Biochemist: A methionine stands out at this site, on a target helix between greasy side chains and a run of charged ones. The target is a bacterial protein-N(pi)-phosphohistidine--D-fructose phosphotransferase, or possibly one domain of it, and the binder is a 78-residue minibinder.

Target: MTKKLIAVCACPMGLAHTFMAAQALEEAAVEAGYEVKIETQGADGIQNRLTAQDIAEATLIIHSVAVTPEDNERFESRDVYEITLQDAIKMLRALSKKLKR

Starting binder: SRKRKEEIIRKVKEKIIEVAKELVEEGKMDEKDAEEAVDEIDFDEYVDEDDEDLEEPIEDLSDYLFVLAFQIELEKHA

Structure prediction before any mutation:
Amino acid sequence: MTKKLIAVCACPMGLAHTFMAAQALEEAAVEAGYEVKIETQGADGIQNRLTAQDIAEATLIIHSVAVTPEDNERFESRDVYEITLQDAIKMLRALSKKLKR
Amino acid sequence: SRKRKEEIIRKVKEKIIEVAKELVEEGKMDEKDAEEAVDEIDFDEYVDEDDEDLEEPIEDLSDYLFVLAFQIELEKHA
């Protein structure tokens, strides 16, 4: 059974930080073998909205948000992993450079 | 010179240990994982003796630790 990662990326200031965070999470999760669905909430409203089934089926739920996301009560019964937008963007930079230990 | 590179590595490692401690305090890594992560870094490959400031290697390695912390979280649900 394939693992499912869902996330909400939310930024009131604009689309770029939201999309960069979503890209970083998707790249890392796909590399780790997850199926991925990421909702964004930004200046263009809610995109790729997570359903109740998505939330129920998810192995891991991530919030990468600068504000409390809209309809946050959807996640009330689930544990969420929080990554700031800045930290997600830092991950994107590291993934882009293909850093190795 | 080799002494210069070793001094730069020492300074970078000290800062990276601080970043790792912050991750542990935030619950993003346990202490054992953070210690192993820092010990496994080949600082020699990230640092050049000609570097005039330490901001870039510190930023690159800090970003790496954030990726590693997230990858560890992803593996908990395997």

Structural biologist: That is the target's Met91, and the binder's third helix lies across it. Every structure here, and every verdict on binding, comes from computation rather than measurement.

Biochemist: The first round is E59R. The binder's Glu59 forms a salt bridge with the target's Arg93. Does predicted binding improve over the starting design, our baseline?

Structural biologist: No, it is on a par, so Glu59 stays. Arg59 rests against Arg93, with its positive charge near that residue and the target's Lys97. The salt bridge appears dispensable.

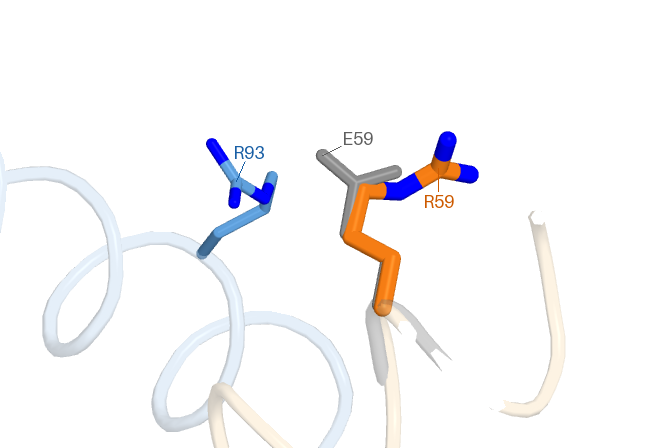
E59R beside the target's Arg93, with the old side chain gray, the new one orange and target residues blue. Only one of the repeated predictions is pictured each time, with dashes for its possible hydrogen bonds; the description keeps to bonds found in a majority of the models.

Biochemist: Ala78, at the binder's tip, only grazes the target's Lys3. With A78L, would predicted binding remain the same?

Structural biologist: No, it would increase greatly, and Leu78 enters the baseline. It reaches the target's Lys3, Ala32 and Tyr34, probably covering nonpolar surface that alanine leaves open. The binder's Val67 also gains contact with Leu95, and its His77 a backbone hydrogen bond to Lys3.

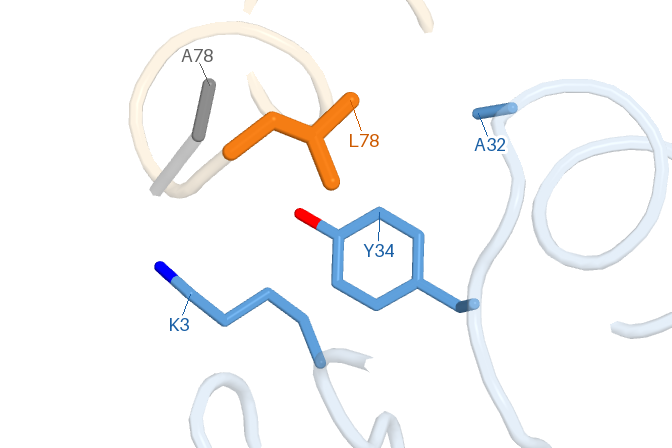
A78L with the target's Lys3, Ala32 and Tyr34.

Biochemist: Asp60 in the binder's third helix pairs with the target's Lys97. Does the D60S variant bind less well than the baseline?

Structural biologist: Yes, far less well by prediction, and no reliable pose emerges. Serine is short and neutral, so losing the charge pair is a plausible cause.

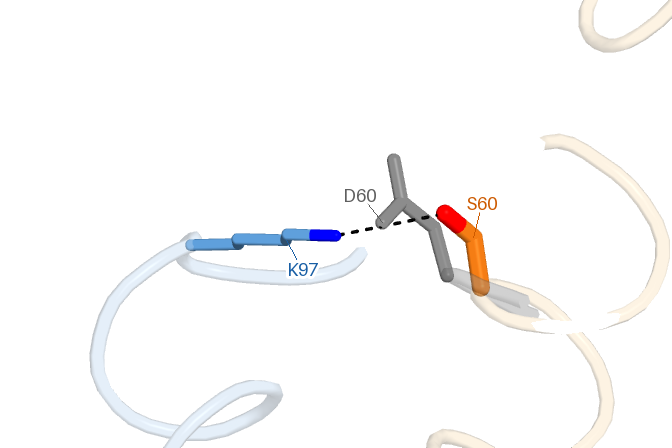
D60S near the target's Lys97.

Biochemist: Lys28, in a binder loop, hydrogen-bonds to the backbone of the target's Glu82. Does K28R bring stronger binding?

Structural biologist: No, modelled binding weakens sharply. Arg28 bonds to the target's Tyr81 instead, while the binder's Val67 loses Leu95 and its His77 loses Thr59. The charge is unchanged, so the site may be sensitive to side-chain shape.

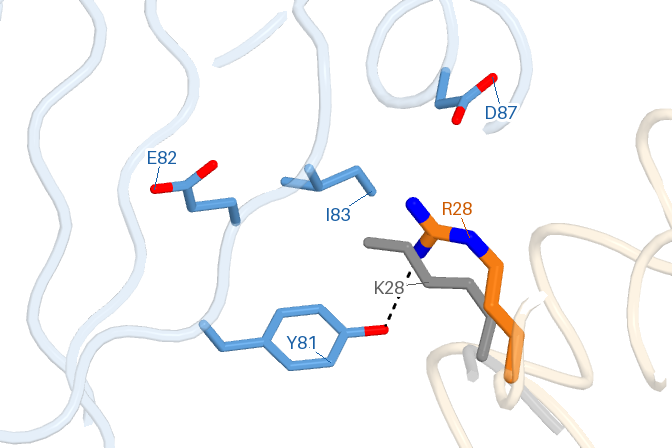
K28R with the target's Tyr81, Glu82, Ile83 and Asp87.

Biochemist: D60N returns to the binder aspartate paired with the target's Lys97. Does binding improve?

Structural biologist: No, the prediction declines steeply. Asn60 still hydrogen-bonds to Lys97, and the binder's Lys28 switches from Glu82 to Asp87. Asparagine is close to aspartate in size but neutral, so, together with serine, it suggests that the negative charge matters.

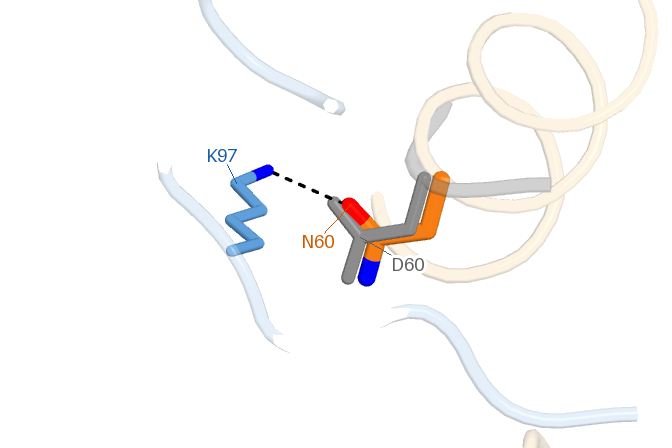
D60N beside the target's Lys97.

Biochemist: The binder's Phe66 lies against the target's Asp87 and Lys90. If F66Y were the only difference, would binding stay the same?

Structural biologist: No, it is predicted to rise greatly, and Tyr66 is carried forward. It touches the same residues, so its own contacts don't explain the gain. Elsewhere, the binder's Lys28 trades Glu82 for a salt bridge with Asp87, its Val67 gains Ala94, and its Phe70 leaves Tyr81.

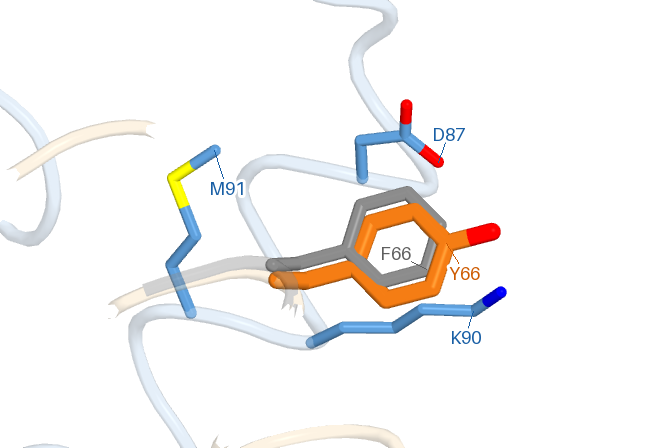
F66Y with the target's Asp87, Lys90 and Met91.

Biochemist: With the binder's Lys28 now paired to the target's Asp87, does K28P bind less well than the baseline?

Structural biologist: Yes, much less well in the prediction, with no trustworthy placement. Proline cannot form that salt bridge and restricts the loop's backbone. Given the arginine result, lysine's particular reach and flexibility may count.

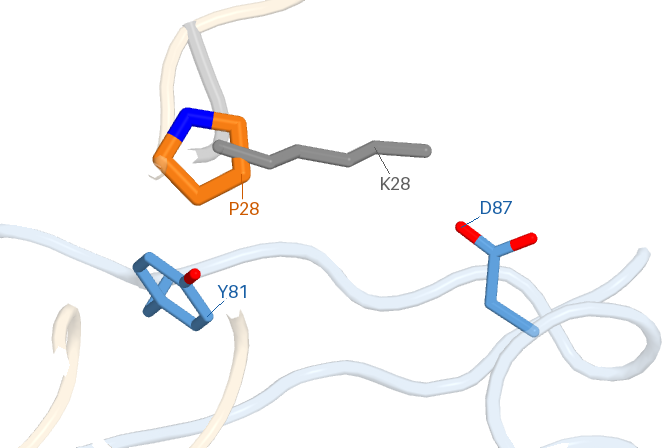
K28P laid onto the earlier design's pose, near the target's Tyr81 and Asp87.

Biochemist: The binder's Val67 sits against the target's Met91, Ala94 and Leu95. Does V67L strengthen binding?

Structural biologist: Yes, stronger binding is predicted, and Leu67 joins the baseline. It keeps the same partners, though the binder's His77 slips off Thr59. Leucine probably fills this hydrophobic patch more fully, and it generally suits a helix better than valine.

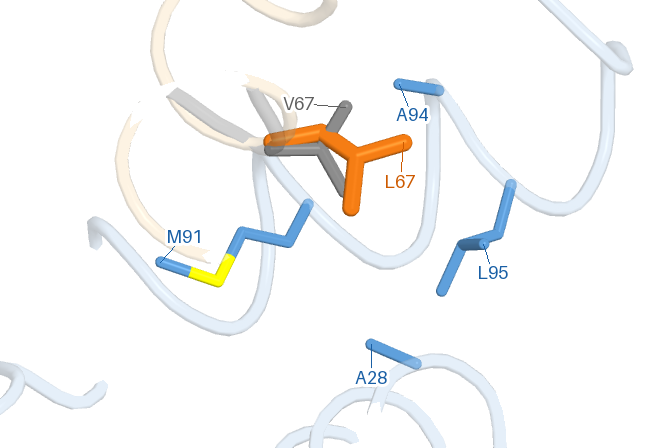
V67L with the target's Ala28, Met91, Ala94 and Leu95.

Biochemist: Y66V replaces the binder tyrosine resting on the target's Asp87 and Lys90. Is binding improved?

Structural biologist: No, computed binding is about level, so Tyr66 remains. Val66 keeps those neighbours and adds Met91, while the binder's Ser62 and Asp63 gain a hydrogen bond and a salt bridge, respectively, to Lys90. These may compensate, and neither ring nor hydroxyl seems essential.

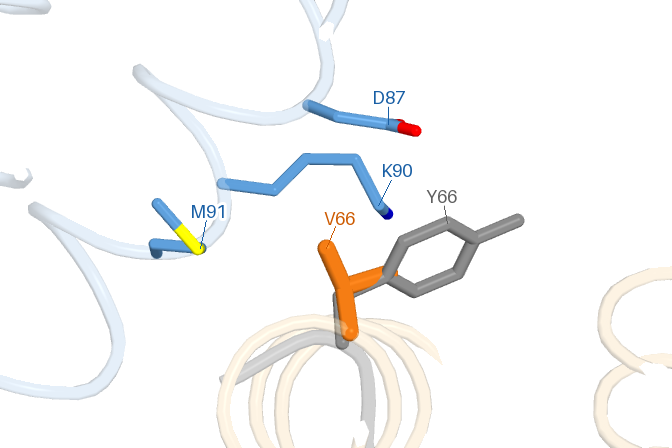
Y66V with the target's Asp87, Lys90 and Met91.

Biochemist: The binder's His77 leans on the target's Leu60 and makes a backbone hydrogen bond to Lys3. Would H77I leave binding unchanged?

Structural biologist: No, the expected binding drops heavily, and the model cannot place the binder with confidence. Isoleucine branches close to the backbone and may fit badly where a flat ring lies comfortably.

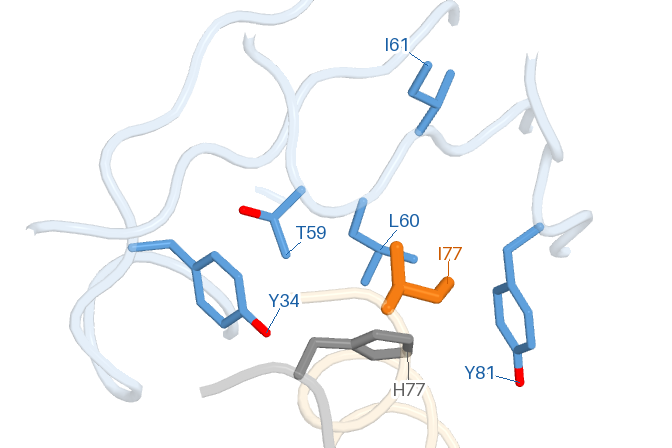
H77I laid onto the earlier design's pose, near the target's Tyr34, Thr59, Leu60, Ile61 and Tyr81.

Biochemist: In this baseline, the binder's Glu59 only brushes the target's Arg93. Does E59D bind less well?

Structural biologist: No, about as well by prediction, and it is not adopted. Asp59 has no lasting contact with the target, though the binder's Leu74 gains Ala29. With either charge tolerated, position 59 looks peripheral.

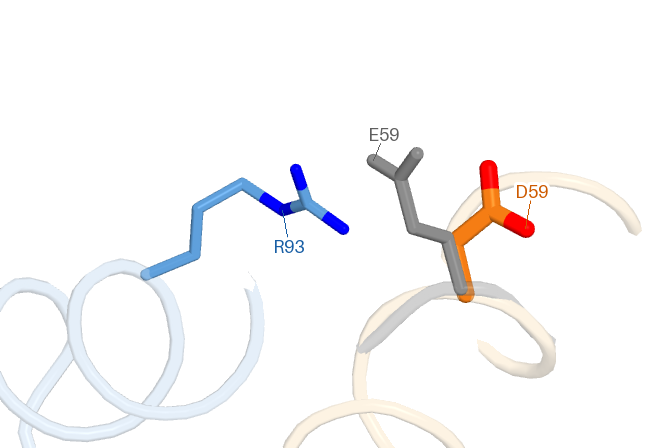
E59D near the target's Arg93.

Biochemist: Glu40, in the binder's second helix, forms a salt bridge with the target's Arg101. Does E40R give stronger binding?

Structural biologist: No, modelled binding roughly matches the baseline, which stands. Arg40 holds no steady contact, but the binder's Glu45 and Tyr46 engage Arg101, while contacts with the target's Leu99 and Lys100 are lost. The target's tail seems able to settle in different ways.

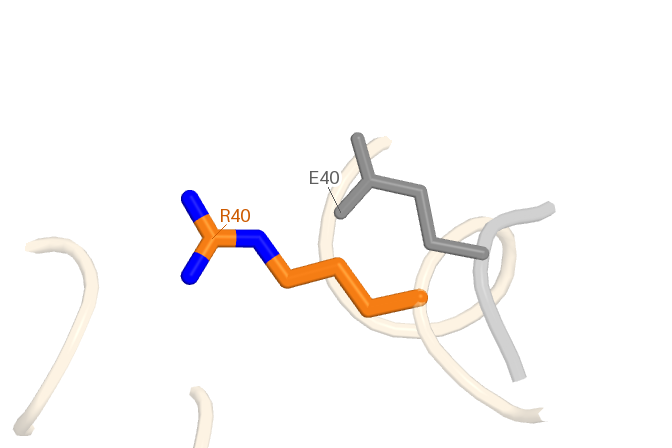
E40R, with the old binder laid onto the new pose and no target residue close enough to draw.

Biochemist: The binder's Asp63 touches the target's Lys90, Arg93 and Ala94, and forms a salt bridge with Arg93. Does D63F improve binding?

Structural biologist: No, predicted binding falls a long way. Phe63 still meets Lys90 and Arg93 but loses Ala94 and the salt bridge, despite a new pairing of the binder's Glu56 with Lys97. A bulky neutral ring probably suits this positive patch poorly.

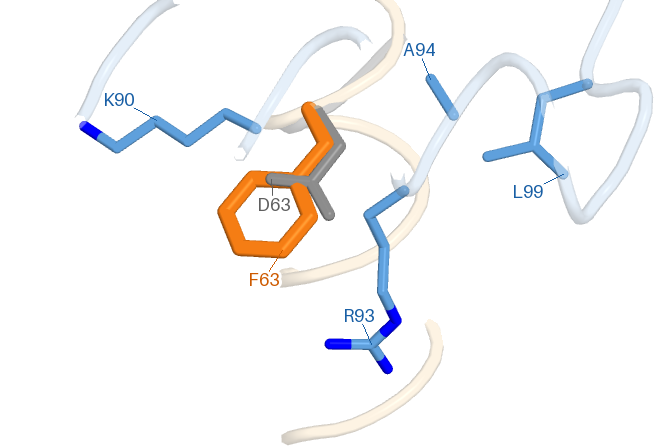
D63F with the target's Lys90, Arg93, Ala94 and Leu99.

Biochemist: H77Y changes the binder histidine that contacts the target's Leu60 and Lys3. Would binding remain the same?

Structural biologist: Yes, roughly the same in the prediction, so His77 is retained. Tyr77 preserves the backbone bond and the Leu60 contact, and adds Thr59. Set beside isoleucine, this suggests a preference for a flat ring.

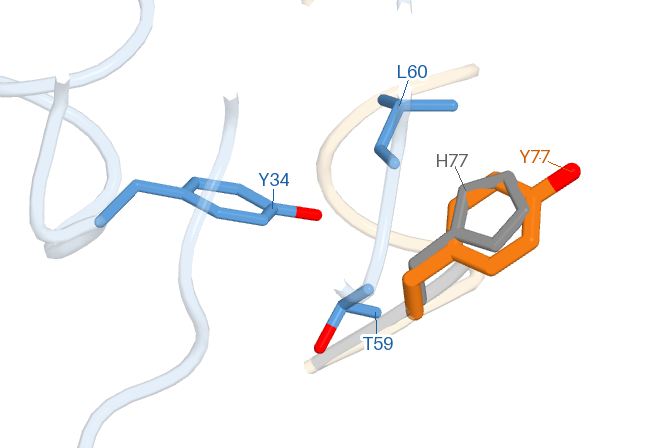
H77Y with the target's Tyr34, Thr59 and Leu60.

Biochemist: The binder's Phe70 nestles among the target's Leu25, Ala28, Ile62, Ile83 and Met91. Does F70I bind less well?

Structural biologist: Yes, computed binding is far weaker, and no dependable pose is found. Isoleucine is hydrophobic too, but probably too short and differently shaped to fill this pocket.

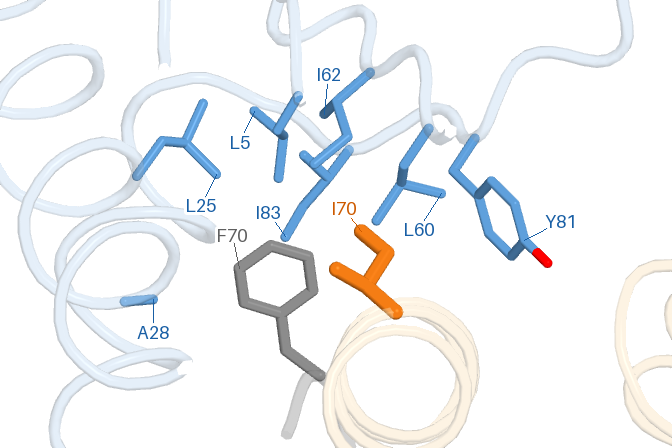
F70I with the target's Leu5, Leu25, Ala28, Leu60, Ile62, Tyr81 and Ile83.

Biochemist: The binder's Leu74 contacts the target's Ala28, Ala32 and Tyr34, with a backbone hydrogen bond to Tyr34. Does L74Y bring stronger binding?

Structural biologist: No, predicted binding weakens greatly, and the binder's position becomes uncertain. Tyrosine may be too large and polar for this snug, nonpolar spot.

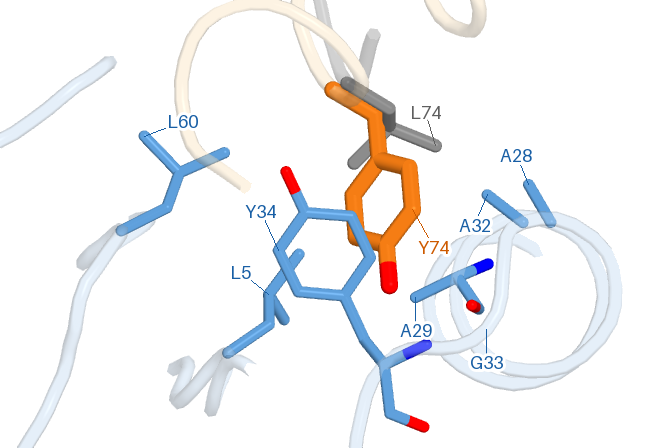
L74Y laid onto the earlier design's pose, near the target's Leu5, Ala28, Ala29, Ala32, Tyr34 and Leu60.

Biochemist: Which design is best overall?

Structural biologist: The one carrying A78L, F66Y and V67L. It is predicted to bind far better than the start, with a confidently modelled interface.

Final binder: SRKRKEEIIRKVKEKIIEVAKELVEEGKMDEKDAEEAVDEIDFDEYVDEDDEDLEEPIEDLSDYLYLLAFQIELEKHL

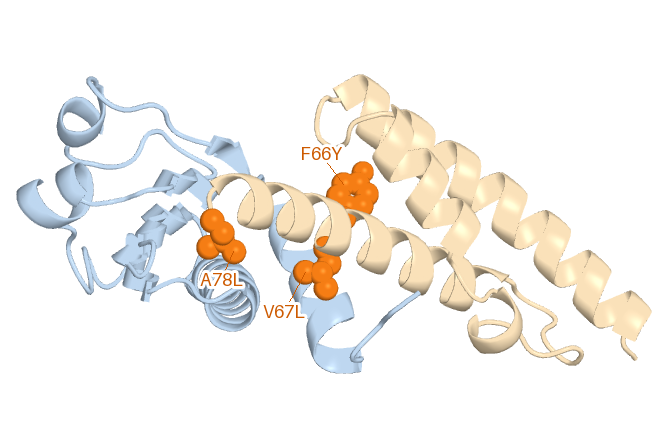
The whole final complex, with the target pale blue, the binder pale orange and side chains that differ from the start as orange spheres.

Biochemist: So what does this target want from a binder?

Structural biologist: The predictions favor a hydrophobic face along the binder's third helix and tip: Phe70 in the pocket beside the target's Met91, Leu67 against Ala94 and Leu95, and Leu74 and Leu78 around Tyr34. They favor histidine or tyrosine at binder position 77, and tyrosine or valine at 66.

Around that face, they favor the binder's Asp60 and Asp63 opposite the target's Lys97 and Arg93, and its Lys28 near Asp87. Binder positions 40 and 59 tolerate charge reversal, so not every salt bridge appears to matter equally. The substitutions they argue against are neutral residues at 60, phenylalanine at 63, arginine or proline at 28, isoleucine at 70 or 77, and tyrosine at 74.